# Substitutions in a minibinder against sensory rhodopsin transducer

The target was a bacterial sensory rhodopsin transducer. Its site consisted mostly of loops, with hydrophobic side chains lying among acidic and basic ones.

Target sequence: MSDAIGCARWAIAAGHAPARSRGVEPAFTSHDRLCLLNAGAVLANVRVRVLYAAGAEVGPYRLSVAPRRMRHVRVNDLIFPEAIRLDEAYGLIVRSDQPVVVQFSRQDTRALMNAGMMTTAWPGID

Starting binder, 77 residues: DEELKKQVKSLLKQLKKLKKDEDSSIEKKKATLLRYMRAIVRLDHEARKINASKEIRSILKEVIYLAYYLKVKYENQ

Predicted complex (target, then binder):
């Protein structure tokens, strides 16, 4: 009886938000994007923690996703409890009180040509 | 260091002004706030790069807290 789509926990190892961009804000500037989908019937309360190469992890950054809705969040825009560090590699741990699907993308506009990537997050097994 | 301090204090002043704004639409206030939030991230990056003083970092924390307060407030409208 598992009609749930998604998992309660996810990890992303591929974070890096550049400090510099060449494009016009907001659509054409470099950013990392956390993509969340709540295919369920109950509000998903999501907490994101950021892990850098050194130091204490940071968070939780709190988000919610309404039932039957999606949400795209620029990681570059996360400021509370502290601003995300630019030009530093990071990983994300995403926890949700409801099953969600998590994907991650990056747009890099520092070069003359845009570079983009997308990956699914790695689901946690309870 | 002194230039960064001026920029961070200016942003705090702009956020306080935004908090007092009773004339602009909620849409305009949200757009203005988003612009300030992005400025916060750039200034925090600069502060880390130059290993800015505790004073500058403290003002930046106040700026972050106020921006988050406004974000929550406007999302409830």
């Amino acid at each position: 009886m598992s009609d749930a789509i998604g998992c309660a926990r996810w990890a992303i190892a591929a974070g890096h938000a550049p400090a510099r961009s060449r494009g016009v804000e907001p659509a054409f500037t470099s950013h990392d994007r956390l993509c969340l989908l709540n295919a369920g019937a109950v509000l998903a309360n999501v907490r994101v923690r950021v892990l850098y190469a050194a130091g204490a992890e940071v968070g939780p950054y709190r988000l919610s996703v309404a039932p039957r809705r999606m949400r795209h969040v620029r990681v570059n825009d996360l400021i509370f409890p502290e601003a995300i560090r630019l030009d530093e590699a990071y990983g994300l741990i995403v926890r949700s009180d409801q099953p969600v699907v998590v994907q991650f993308s990056r747009q890099d506009t520092r070069a003359l040509m845009n570079a983009g990537m997308m990956t699914t997050a790695w689901p946690g097994i309870d | 260091d002194e230039e960064l301090k001026k920029q961070v204090k200016s942003l705090l002043k702009q956020l306080k002004k935004l908090k007092k704004d009773e004339d602009s639409s909620i849409e305009k206030k949200k757009a203005t706030l988003l612009r300030y939030m992005r400025a916060i991230v750039r200034l925090d990056h600069e502060a880390r790069k130059i290993n800015a003083s505790k004073e500058i970092r403290s003002i930046l924390k106040e700026v972050i807290y106020l921006a988050y307060y406004l974000k929550v407030k406007y999302e409830n409208q």

All structures and binding changes described here were computed, and none was measured.

At the start, the binder's second helix laid M37 and I40 against target I79, V41 against L86, D44 against A83, and H45 against A19 and L86. Binder R38 formed salt bridges with target E25 and D77, and binder R48 with E82. From the third helix, I64 and Y68 met target F80. Each mutant was made from, and compared with, the best design so far, called the incumbent.

1. Once L34A/V41L/K71H was introduced, the design became a weaker binder in the prediction. Binder L34 had grazed target D77, V41 had rested on L86, and K71 had sat near the like-charged target R71. Any relief of that repulsion was apparently insufficient, but the mutant could not be placed reliably, so the cause stayed open.

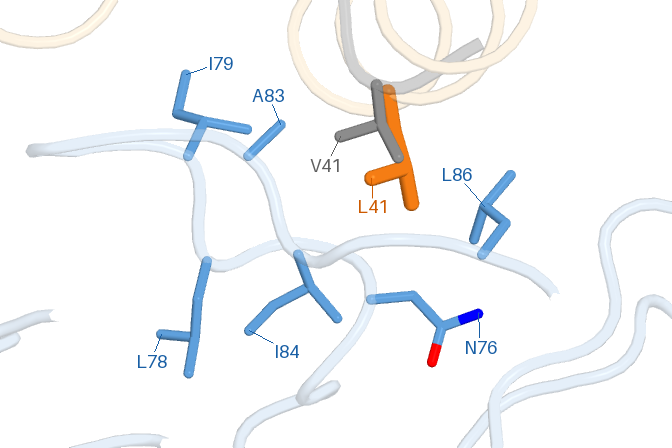
Binder V41L near target I79, A83 and L86, with the old side chain gray, the new one orange and target residues blue. Each close-up shows one of several predicted models, with close polar atoms joined by dashes; the text counts only contacts that most of the models share.

2. R38K/D44G/I64L/K71R was a large predicted loss for binding. No dependable complex emerged. Lysine kept the charge of binder R38 but may have bridged target E25 and D77 less well, while glycine removed the side chain that had met target A83 and may have loosened the helix.

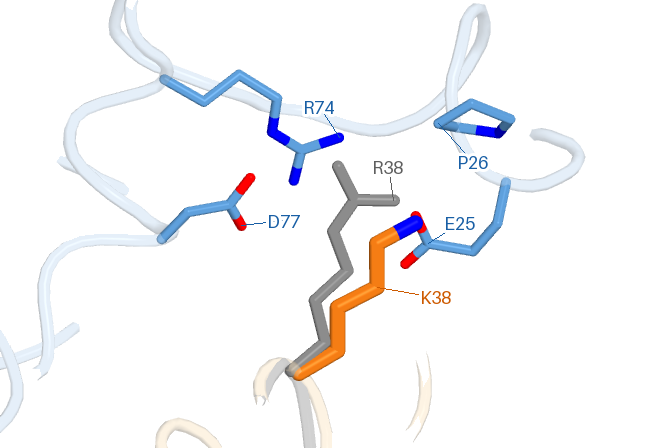
R38K near target E25, R74 and D77, with the mutant laid onto the earlier pose.

3. Mutant R38Y/R48E, modelled against the target, showed a steep loss in affinity. It removed both salt-bridging arginines and put an acid where binder R48 had paired with target E82. Lost charge pairing was a plausible cause, although the new contacts were uncertain.

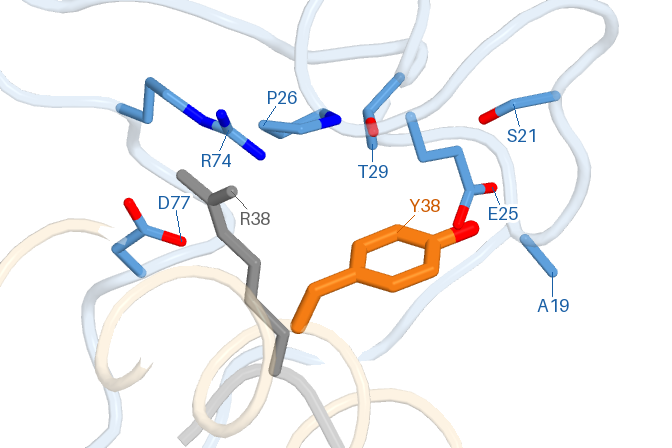
R38Y near target E25, T29, R74 and D77.

4. When H45K/Y65V was introduced into the incumbent, predicted binding held about steady. Binder H45 had lain against target A19 and L86, and Y65 had brushed F80. Neither replacement kept a stable contact, but the binder also sat differently, so the tie said little about the original contacts. The starting design stayed.

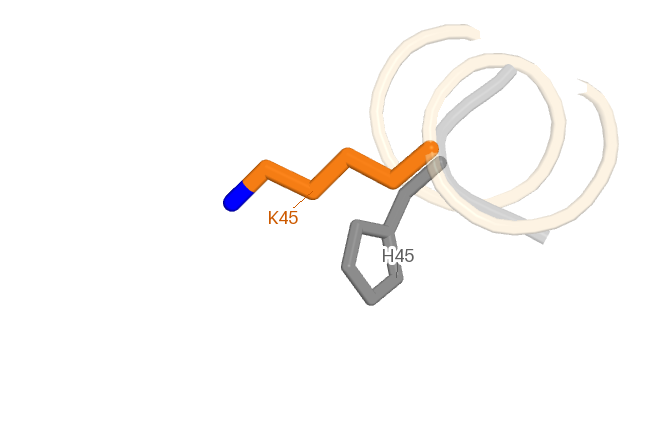
H45K, with the old binder laid onto the new pose and no target residue near enough to draw.

5. With V41Y/R42L/Y68H, the binder was expected to bind more tightly. Where valine had reached only target L86, Y41 spanned N76, I79 and L86, plausibly because a ring with a polar tip suited this mixed surface. Binder L42 gained light contact with target A19 and L86, and H68 stayed on F80, although R38 lost its hold on D77. No substitution was tested alone, and all three entered the new incumbent.

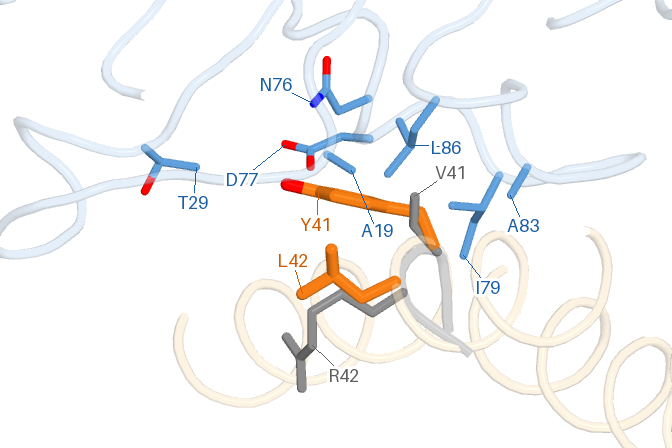
V41Y and R42L near target A19, N76, I79 and L86.

6. Once L34H/R38Y/Y41V/R48K was introduced, the design became a much weaker binder in the model. Binder H34 gained a hydrogen bond to target D77, and K48 kept the bridge to E82. However, Y38 traded the salt bridge with target E25 for packing, V41 reached only L86, and binder I40 left target I79. Those losses seemed to outweigh the new contacts.

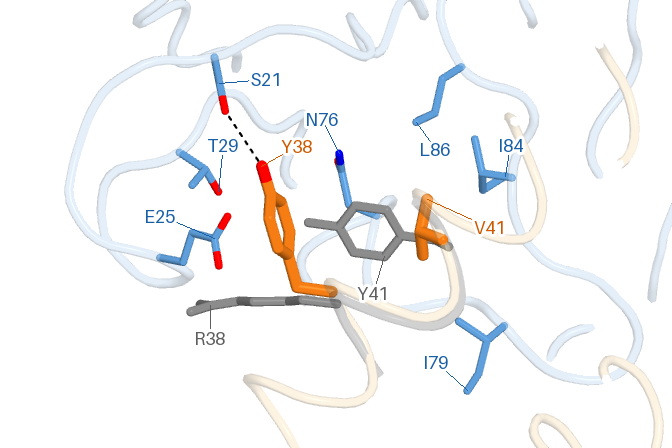
Y41V and R38Y near target E25, T29, N76, I79 and L86.

7. Y41I/R48K/Y65F was a heavy loss for computed binding. Two substitutions were conservative, so suspicion fell on removing the binder ring that had covered target N76, I79 and L86. Without a trustworthy placement, this remained an inference.

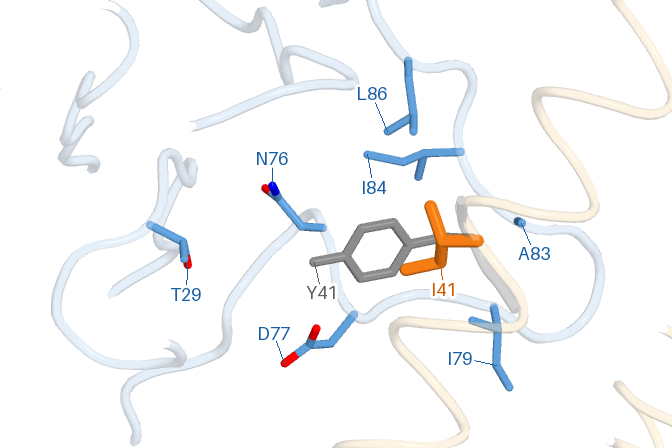
Y41I near target N76, I79 and L86.

8. Mutant Y41M/R48T showed a large loss in predicted affinity, and its position on the target was unresolved. Flexible methionine may have been a poor stand-in for the flat tyrosine ring, and short, neutral threonine could not reproduce the salt bridge to target E82.

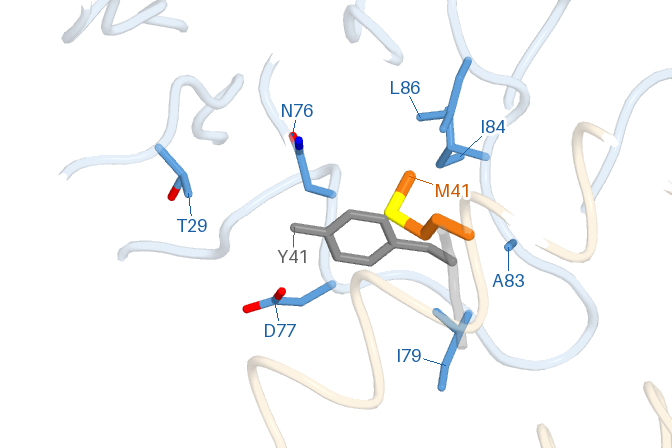
Y41M near target N76, I79, A83 and L86.

9. When R38S/Y41L/I64A/H68W was introduced, modelled binding declined sharply. Binder L41 still covered target N76, I79 and L86 and added A83, while W68 and Y65 lay on F80. But S38 offered target E25 only a hydrogen bond, A64 met I79 in place of F80, and binder I40 lost its packing. With gains as well as losses, the contacts did not readily explain so large a drop.

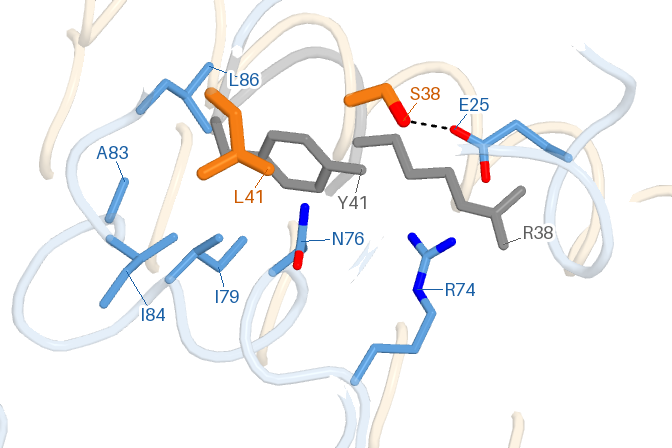
Y41L and R38S near target E25, N76, I79 and L86.

10. With I40F/Y41F/L42R/E75D, the binder was expected to bind far less tightly. Binder F40 may have crowded target I79, F41 lacked the tyrosine hydroxyl, and D75 shortened a side chain that had only skimmed target R71. Four substitutions and no reliable structure left the hydroxyl's importance unknown.

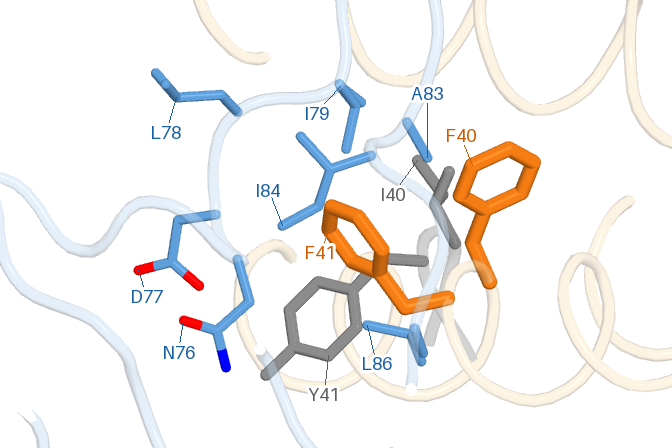
Y41F and I40F near target N76, L78, I79 and L86.

11. Once Y41W/L42A was introduced, the design was predicted to be a far weaker binder. Tryptophan may have been too bulky for the space among target N76, I79 and L86, and alanine trimmed a leucine that had grazed target A19 and L86. The model gave no firm arrangement to test either idea.

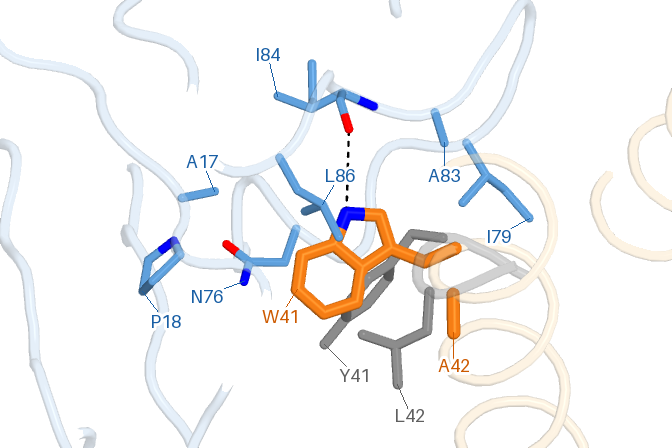
Y41W and L42A near target P18, N76, I79 and L86.

12. I40N/L42F/I64E/H68E was a major predicted loss for binding. Binder I40 had covered target I79, while I64 and H68 had met F80. No convincing complex formed, perhaps because burying an amide and two acids against hydrophobic side chains would strip them of water without supplying polar partners.

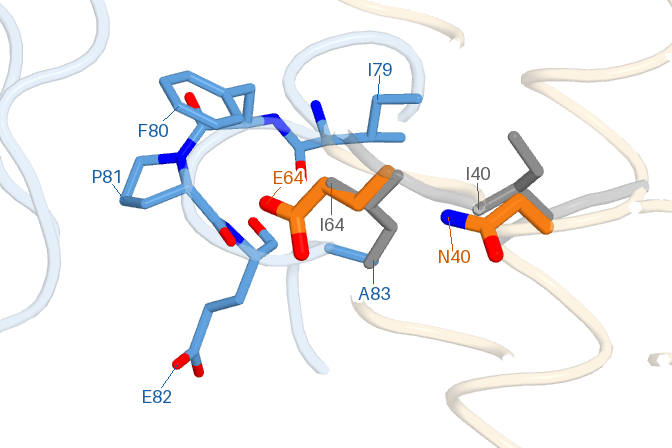
I64E and I40N near target I79, F80 and E82, with the mutant laid onto the earlier pose.

13. Mutant Y41A/I64V, modelled against the target, lost affinity. Binder V64 still met target F80, but A41 only skimmed N76, A83 and L86. Binder R38 regained its bridge to target D77 and Y65 settled on F80, which may have cushioned the loss of the ring.

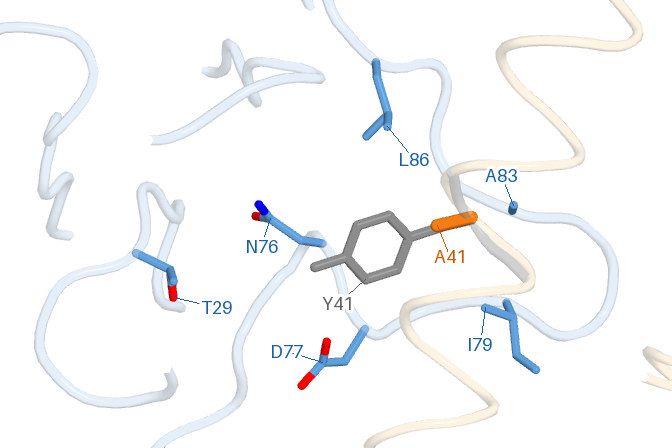
Y41A near target N76, I79, A83 and L86.

14. When D23E/R38H/Y41V/L43Y was introduced, computed binding declined. Binder positions 23 and 43 made no lasting contact before or after. H38 hydrogen-bonded to target E25 and leaned on T29, while V41 gave up target N76 and I79. That smaller footprint was a likely contributor.

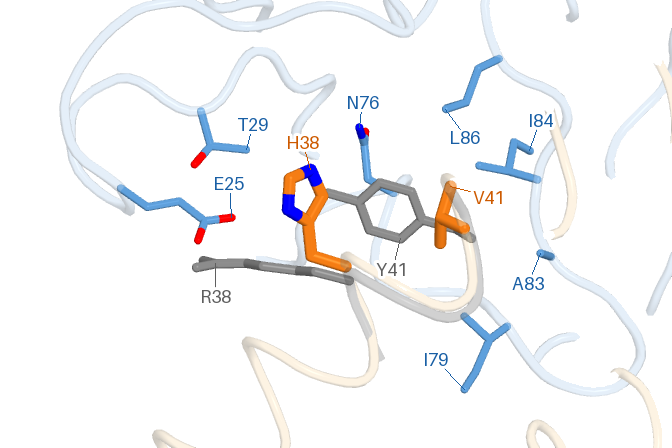
Y41V and R38H near target E25, T29, N76, I79 and L86.

15. With R38A/I64V, the binder was expected to bind less tightly. Binder V64 stayed on target F80, whereas A38 lost the salt bridge to E25 and made no steady contact in its place. This suggested that E25 needed a partner, though the smaller valine could also have cost something.

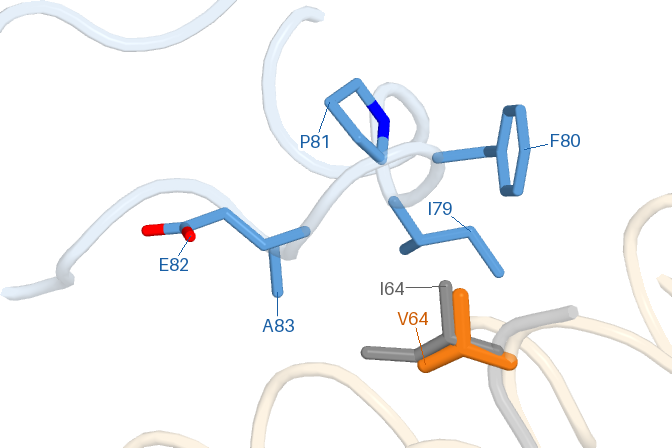
I64V near target I79, F80 and P81.

16. Once M37I/R38H was introduced, the design became a tighter binder in the prediction. Binder I37 kept methionine's contacts with target D77 and I79, and binder I64 now also reached I79. H38 replaced the salt bridge to target E25 with a hydrogen bond, rested on T29 and removed a positive charge near target R74. Better packing or less repulsion could have been responsible, and both substitutions were carried forward.

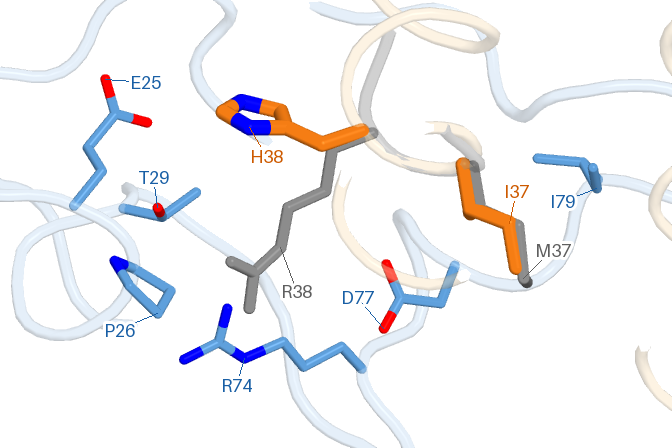
R38H and M37I near target E25, T29, R74, D77 and I79.

17. E27A/A39R/E62Q was roughly binding-neutral in the model. None of these binder positions held a steady contact before or after, so a more positive charge away from the interface seemed to matter little. The incumbent was kept.

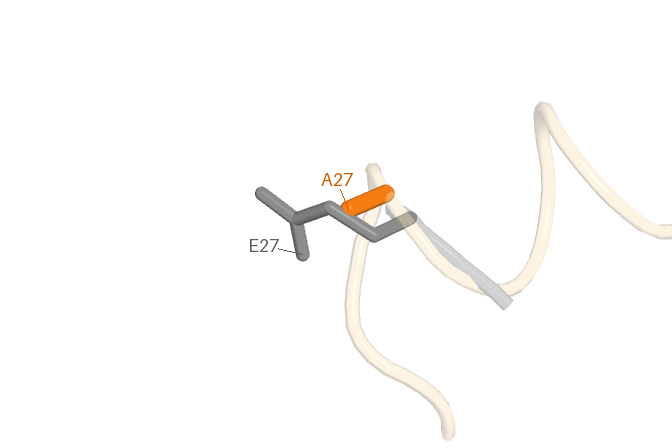
E27A, with no target residue near enough to draw.

18. Mutant Q7E/L34Y/H38R/D44T showed a gain in predicted affinity. Binder Y34 lay against target D77, which leucine had only brushed, and R38 restored the salt bridge to E25. T44 stayed on target A83, while binder E7 made no stable contact. Binder R48 gained hydrogen bonds to the backbone of target A83 and I84 and was no longer close to the charge of R85. Removing the acid one helical turn away may have freed R48, but no mutant isolated this. All four substitutions were kept.

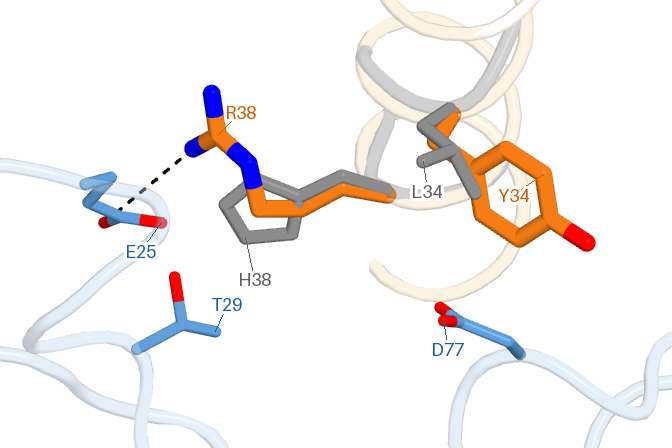
H38R and L34Y near target E25, T29 and D77.

Mutant 18 was the best design overall, predicted to bind far better than the start and with a confidently modelled interface. It carried Q7E/L34Y/M37I/V41Y/R42L/D44T/Y68H.

Final binder: DEELKKEVKSLLKQLKKLKKDEDSSIEKKKATLYRYIRAIYLLTHEARKINASKEIRSILKEVIYLAHYLKVKYENQ

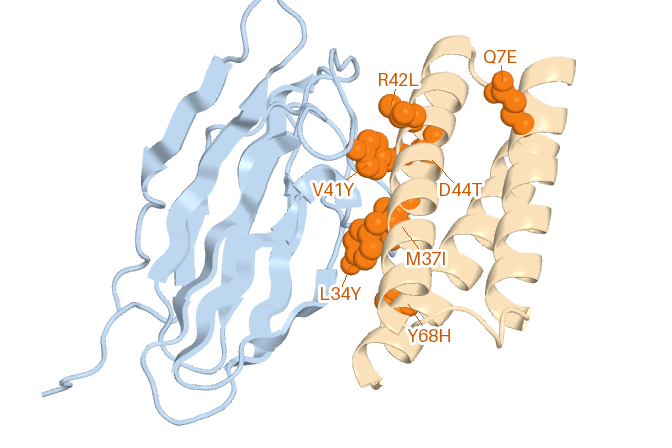
The final complex, with the target pale blue, the binder pale orange and side chains that differ from the start as orange spheres.

The predictions favored hydrophobic cover for target I79 and F80, supplied by binder I37, I40 and I64, with the rings of Y65 and H68 also on F80. At binder position 41 they favored tyrosine, which finally lay on target N76 and L86, alongside binder H45 on A19 and L86. Every mutant that replaced Y41 fared worse, whether with an aliphatic residue or another aromatic, although each carried other substitutions too.

Around that center, the predictions favored a polar partner for target E25 at binder position 38, either arginine or histidine, and an arginine at 48 to reach both target E82 and the neighboring backbone. Binder Y34 on target D77 and a small, neutral T44 on A83 completed the best interface. The changes to avoid, judging from combined substitutions, were replacing Y41, setting acids or amides against target I79 and F80, and leaving target E25 or E82 without a partner.